Side-chain replacements in a minibinder against a DUF281 protein

The target was a DUF281 domain-containing protein from Caenorhabditis. Its site lay mostly on beta strands, where aromatic and aliphatic side chains sat among charged ones.

Target sequence: MLPFKLLFHLCLFNFAESCLKIRYPGPPKCECPSLLLNWENFKEYDVTGVVRDGESHISSFPLLVLEDENCTVSMYCSGDQELVVFDTDKTHEFLNYPADGMCDPYTQKWLIGDNEGTLITVNRLYGICWKLLNQQPPVTQVPVTPEPACSNCELADFEKQDMHGINFGYLWPYIYTEDGCISMDMICERTDDLECRDVEIYAENYDGNFPIATYKNATFASVRLVCDSRGFRLHYNSIMEIGMLKCMFTDCR

Starting binder, 65 residues: MPKMSPARAMRLAKASIKFIKRKRANGEYDESLANAEALLGVLIEYMLENGLDDDAEKVIEMYLS

This is the structural model for those sequences.
């Protein structure tokens, strides 16, 4: 037990505590504003009026993933839907699927990659999903029979890549095979018009990583993937249960 | 997932036509040619379904020229 006078001397020498506080202070908590909008509240935040009442294209609301104590964010729409974010004084339309970025804990504002890979400041992530030019997959069952398992499918993820000068993903709309299975076109493309010696699509499953398309002297590559009859995952020929897709661009000029 | 837009569709259509014509001129009738032709068909249908008839006509004219 320290004597009371020693405790006062330690308090009088707050320099060590001040130095320790300076030495240890981390950044503030990430509390950047985000909200999952719904049918009852979305119009309140459409400050620029981009959603028209008579021609509403809103088909769903985005998913929001927060990681690293809310400091890392991904907001995205499923399918071929456009993510639209209502900022405080403007509206952001994302052509590249996710609004990915990080919270600046000192300003409490989001730093989000735009369609060109430039970081933009977004004051709040208040998002909707809308279909500007095309509809949700048609819910047509002709003849009226139970849908096959493969009319629903777990799509492969995309390996994270530097998006500078490139874009990739699935192309909407879905195409149904004769057996009613989902098929999806996967696209890898240059956005800077450089022609590459090779543009390749790789598919990864439990057996490894395989090239499934190779375009020579091209600015893009594409391949059609089909849902397995069990409705589990996409496959390409004998490459089953594809979990990850990746683009490779070689010798671009 | 990347979103289709009129500008992206036109860019992909032009790239597809260039690639298809090069492959056919070289006599290279392989899976990449078939895939590119299928994609071009999807892009033209996208244009027609979305009221981009002038763009679809331009693409068809480029392909046939």

All structures and effects on binding were computed, not measured. At the start, the binder's N-terminal loop lay against target Tyr170 and Leu171, while two helices covered target Ile187, Tyr215 and Phe220 and formed salt bridges to Glu189 and Glu195. Below, three-digit residue numbers always belong to the target, and lower ones to the binder unless stated otherwise. Each step was built on and compared with the reference, the best design up to that point.

The first step, M1V with R22N, was predicted to destabilize the complex. Met1 in the loop had rested on Tyr170, and Arg22 in helix 1 had paired with Glu195 and hydrogen-bonded to the Asn217 backbone. Neither shorter side chain kept a steady contact, and the shifted binder also lost the Phe19 contact with Ala218 and the Asn35 bond to Ser222. Either replacement could have been responsible.

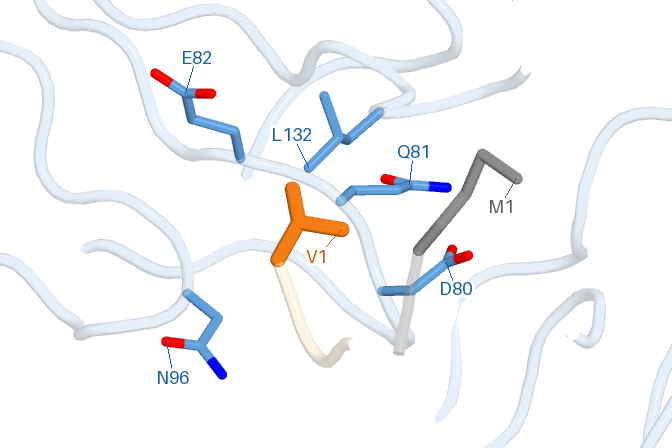
M1V, with the old side chain in gray, the new one in orange, and target Asp80, Gln81, Glu82, Asn96 and Leu132 in blue. Dashes in these pictures mark polar contacts in a single prediction; only those that persist from model to model count as bonds in the text.

K3V with R22K left predicted binding about the same. Neither lysine nor valine at loop position 3 engaged the target steadily. Lys22 kept the bond to the Asn217 backbone but not the salt bridge to Glu195, suggesting that this ion pair was dispensable.

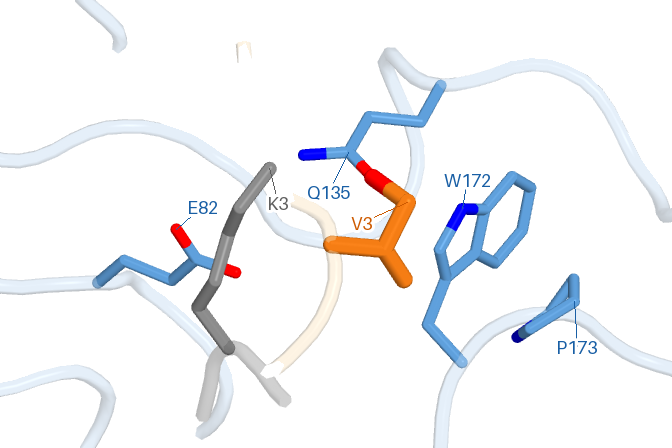
K3V with target Glu82, Gln135, Trp172 and Pro173.

With L12F and V42A, predicted binding was weaker. Leu12 in helix 1 had lain against Glu189, whereas Val42 in helix 2 only grazed the target. The variant could not be placed reliably, so there were no new contacts to explain the loss.

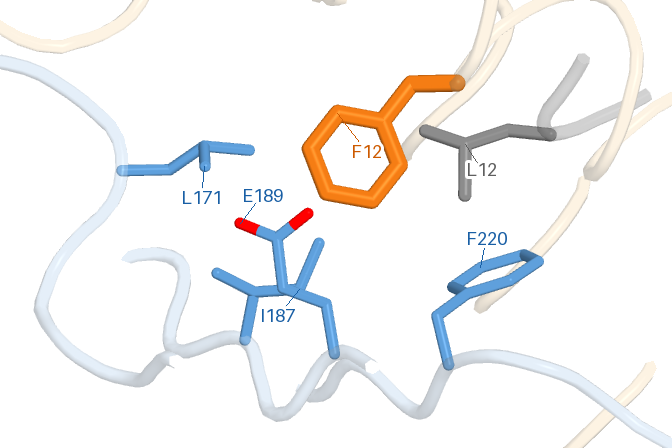
L12F with target Leu171, Ile187, Glu189 and Phe220.

M1Q was expected to have little effect on affinity. Glutamine stayed against Tyr170, reached Trp172, and hydrogen-bonded to both, using the backbone of the former. The new bonds may only have repaid the cost of taking an amide out of water. The starting design remained the reference.

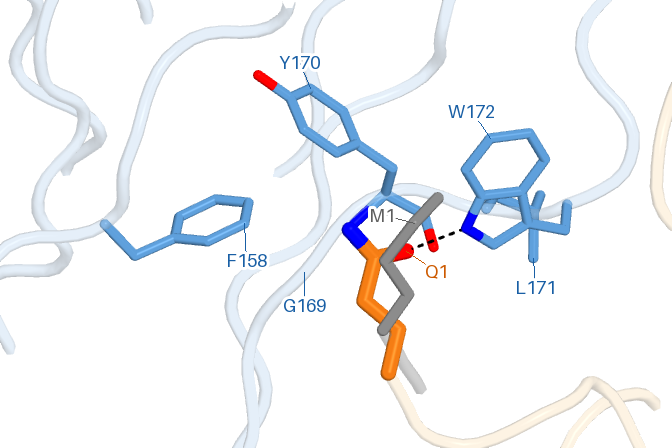
M1Q with target Gly169, Tyr170, Leu171 and Trp172.

A38Q, in helix 2, was predicted to stabilize the complex. Alanine had scarcely reached Arg224, but glutamine lay along it and formed a hydrogen bond. Its extra length and an amide oxygen able to accept a bond from arginine probably accounted for the gain. This variant became the reference.

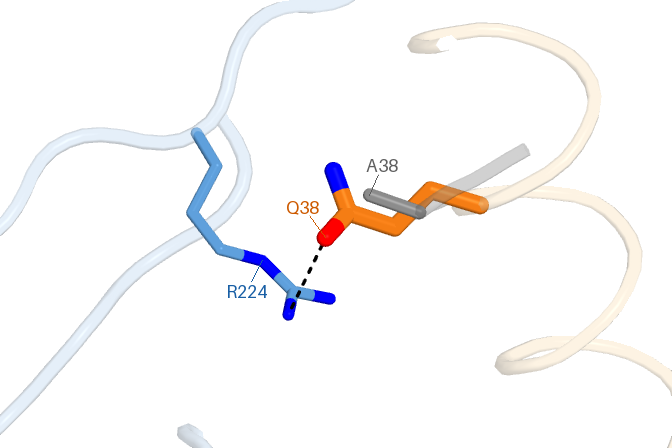
A38Q with target Arg224.

L43E, further along that helix, was expected to reduce affinity. Leucine had only brushed Leu171, and glutamate found no lasting partner, although Met1 picked up Gly169 as the binder moved. The contacts explained little here; a charge may have disturbed the binder's own packing.

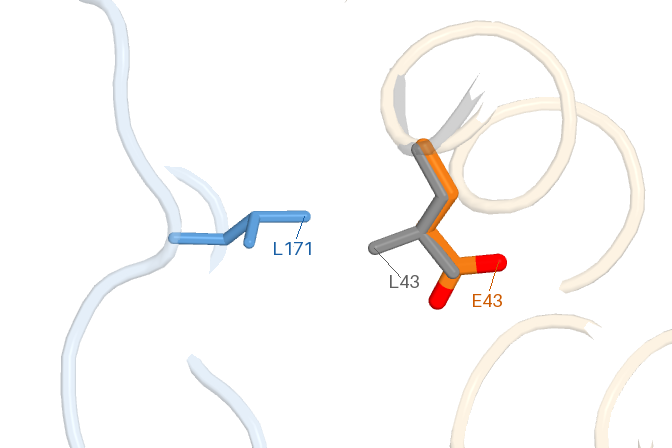
L43E with target Leu171.

Predicted binding was far weaker with F19R and L39I. Phe19 in helix 1 had covered Tyr215, Ala218 and Phe220, and Leu39 in helix 2 had met Ile187 and Phe220. No dependable binding mode emerged for the variant. A charge on this nonpolar patch and a beta-branched residue in the helix were both plausible causes, and the step did not separate them.

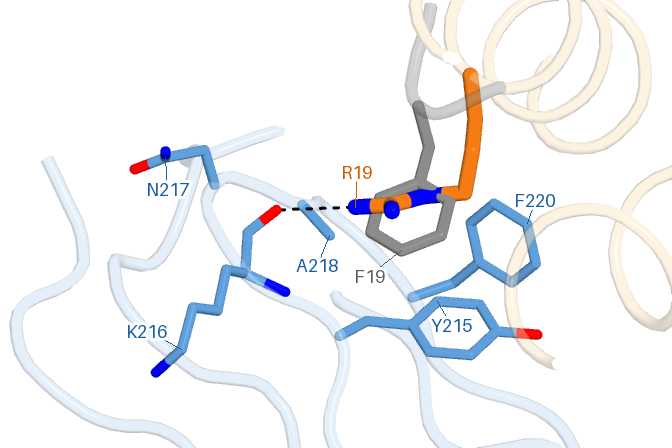
F19R with target Tyr215, Ala218 and Phe220.

K3R with N35E made no appreciable difference to predicted binding. Lys3, which in this reference leaned on Trp172, gave way to an arginine that hardly met the ring. In helix 2, position 35 traded its hydrogen bond to the Ser222 backbone for one to Tyr215, perhaps an even exchange. Neither was kept.

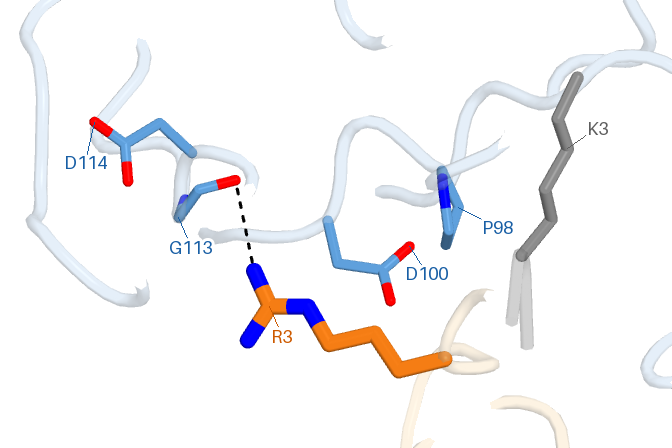
K3R with target Pro98, Asp100, Gly113 and Asp114.

E31V was predicted neither to stabilize nor to destabilize the complex. Glu31 in helix 2 had hydrogen-bonded to Tyr236, which valine merely skimmed, so that bond appeared to contribute little.

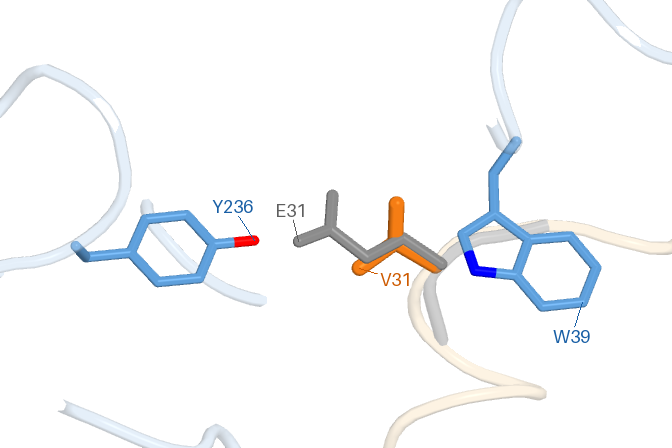
E31V with the target's Trp39 and Tyr236.

R8F, in helix 1, was expected to enhance affinity. It gave up a salt bridge with Glu189 and laid a ring against both Leu171 and Glu189, while Leu12 moved from Glu189 onto Phe220. Burying nonpolar surface was probably worth more here than an ion pair competing with water. Phe8 joined Gln38 in the reference.

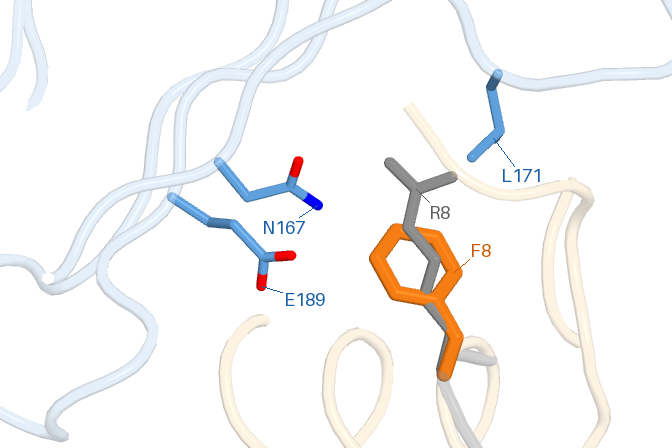
R8F with target Asn167, Leu171 and Glu189.

L39F weakened predicted binding. The ring kept leucine's partners, Ile187 and Phe220, and added Leu171 and Ser222. However, the binder shifted, Leu12 came off Phe220, and Asn35 lost its bond to the Ser222 backbone. The larger side chain seemed to gain its contacts at the expense of the surrounding fit.

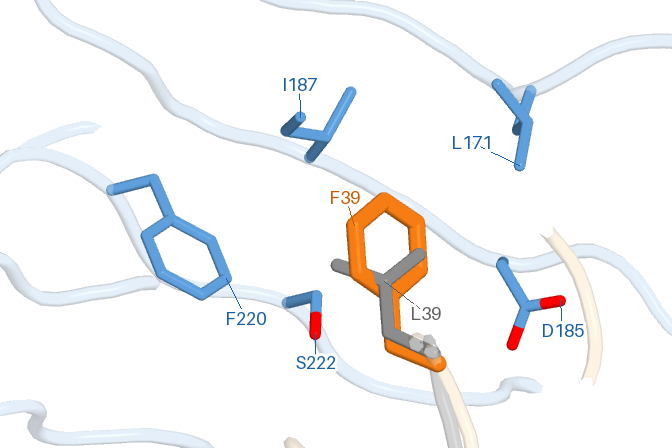
L39F with target Leu171, Ile187, Phe220 and Ser222.

S32R was predicted to destabilize the complex severely. Ser32 in helix 2 had sat against Tyr215 and hydrogen-bonded to it through its own backbone. With arginine, the binder had no well-defined position, most likely because so close an approach left no room for a long side chain.

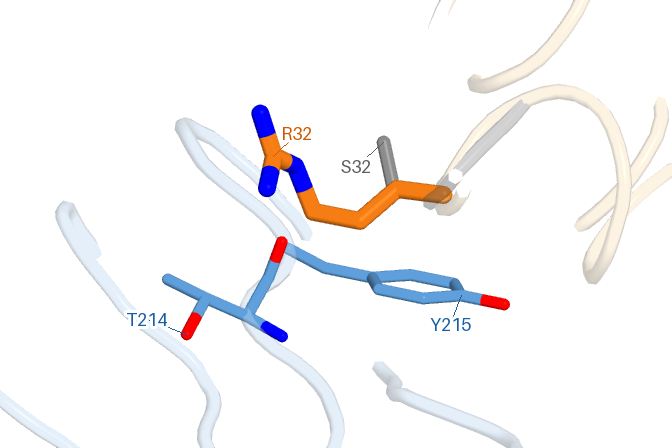
S32R, overlaid on the earlier design's pose, with target Thr214 and Tyr215.

Expected affinity was essentially unchanged by V42Q. Valine had made glancing contacts with Leu171, Asp185 and Arg224, and glutamine formed a hydrogen bond to Arg224. That bond at the rim brought no evident net benefit, and the reference kept valine.

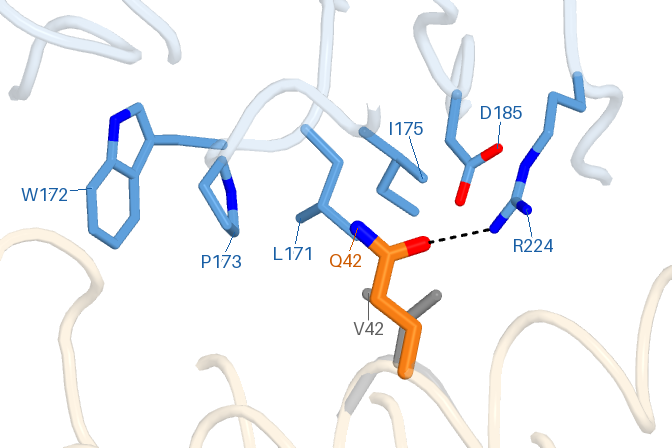
V42Q with target Leu171, Ile175, Asp185 and Arg224.

P2I with S16T gave stronger predicted binding. Pro2 had held no steady contact, but Ile2 nestled against Asn167, Phe168, Gly169 and Leu171 and made backbone-to-backbone hydrogen bonds with Tyr170 and Trp172. Proline lacks a backbone NH, so replacing it plausibly let the loop pair with the target like a strand. In helix 1, Thr16, with its extra methyl, settled on Phe220, which serine had hardly reached. Met1 also gained Met184. Both replacements entered the reference, their separate shares unknown.

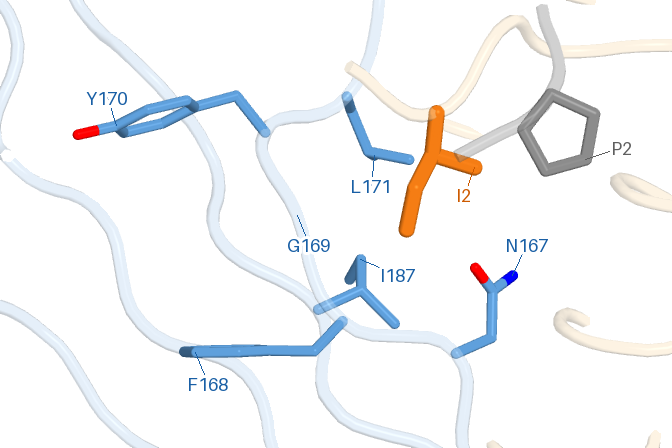
P2I with target Asn167, Phe168, Gly169, Tyr170 and Leu171.

V42Q, made again on this reference, was expected to reduce affinity. In place of valine's marginal contacts, glutamine now lay against Ile175 without bonding to Arg224, while Ile2 lost Asn167 and Leu12 lost a contact it had acquired with Ile187. A previously tolerated replacement apparently no longer suited the way the binder sat.

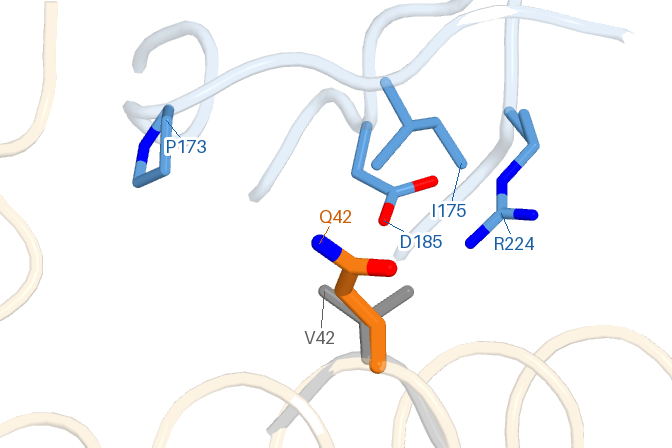
V42Q with target Pro173, Ile175, Asp185 and Arg224.

After E31D, predicted binding was much as before. The shorter acid lost the hydrogen bond to Tyr236 and was left just within reach of it, supporting the inference from valine that the bond mattered little.

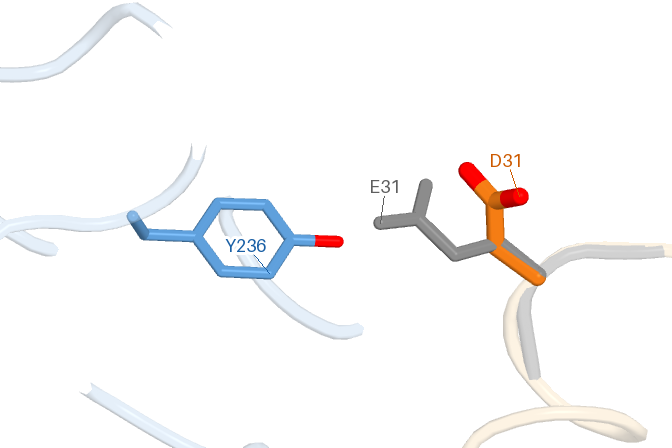
E31D with target Tyr236.

V42A alone had no clear effect on the predicted stability of the complex. Alanine kept faint contacts with Asp185 and Arg224 and dropped the one with Leu171. This pointed to L12F as the likelier cause of the earlier paired loss, though the reference had changed since then.

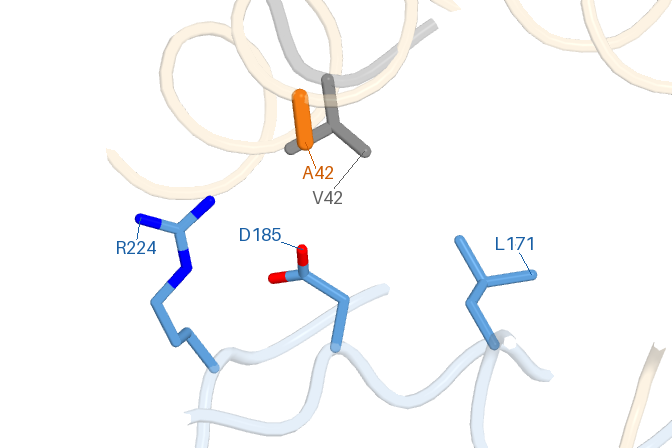
V42A with target Leu171, Asp185 and Arg224.

L12H was expected to reduce affinity greatly. Histidine retained leucine's contacts with Ile187 and Phe220, and added packing and a hydrogen bond with Glu189, so lost contacts were not the explanation. A rigid, polar ring was probably a poor substitute for an aliphatic side chain on this hydrophobic surface.

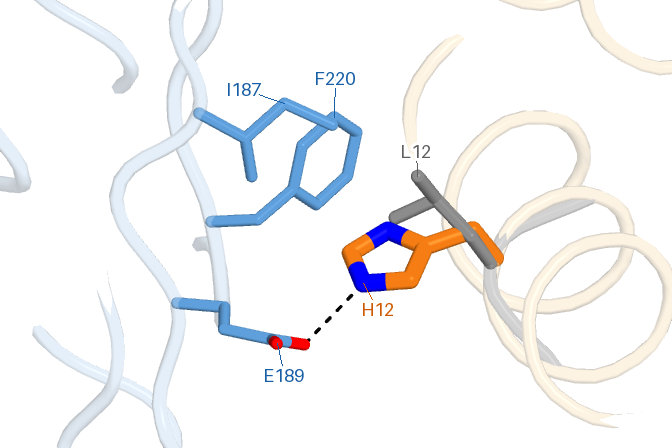
L12H with target Ile187, Glu189 and Phe220.

The best design overall carried P2I, R8F, S16T and A38Q. Its predicted binding was far stronger than that of the start, and its interface was modelled with confidence.

Final binder: MIKMSPAFAMRLAKATIKFIKRKRANGEYDESLANAEQLLGVLIEYMLENGLDDDAEKVIEMYLS

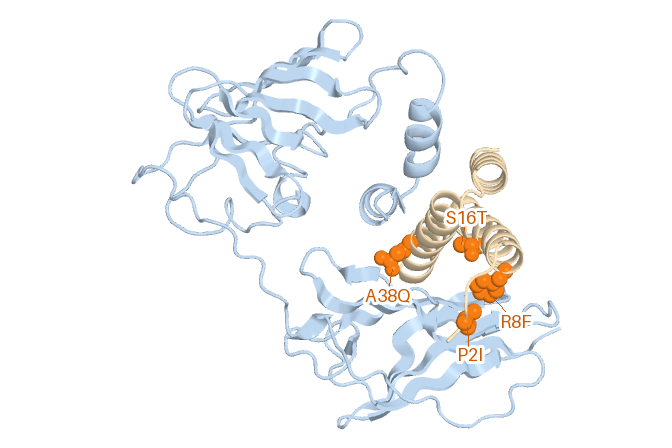
The final complex, with the target in pale blue, the binder in pale orange and the side chains that differ from the start as orange spheres.

Taken together, the predictions favored a closely fitted nonpolar face over target Ile187, Tyr215 and Phe220. The binder supplied it with leucines at 12 and 39, phenylalanine at 19, and small residues at 15, 16, 32 and 36. Beside it, they favored phenylalanine over arginine at 8, against target Leu171, and a glutamine at 38 long enough to reach target Arg224. The preferred N-terminal loop paired its backbone with target Tyr170 and Trp172 and had isoleucine at 2, although that was tested only together with Thr16.

Polar contacts at the edge were more forgiving in the models. Binder positions 3, 31 and 35 tolerated the replacements tried, position 1 accepted glutamine, 22 accepted another long basic residue, and 42 accepted alanine. The predictions argued against rings at 12 or 39, bulk at 32, an acid at 43 and, in the final setting, glutamine at 42. On paired evidence alone, they also disfavored shortening residues 1 and 22, and combining arginine at 19 with isoleucine at 39. An added hydrogen bond was no guarantee of stronger predicted binding, which seemed to depend more on preserving the fit of the hydrophobic centre.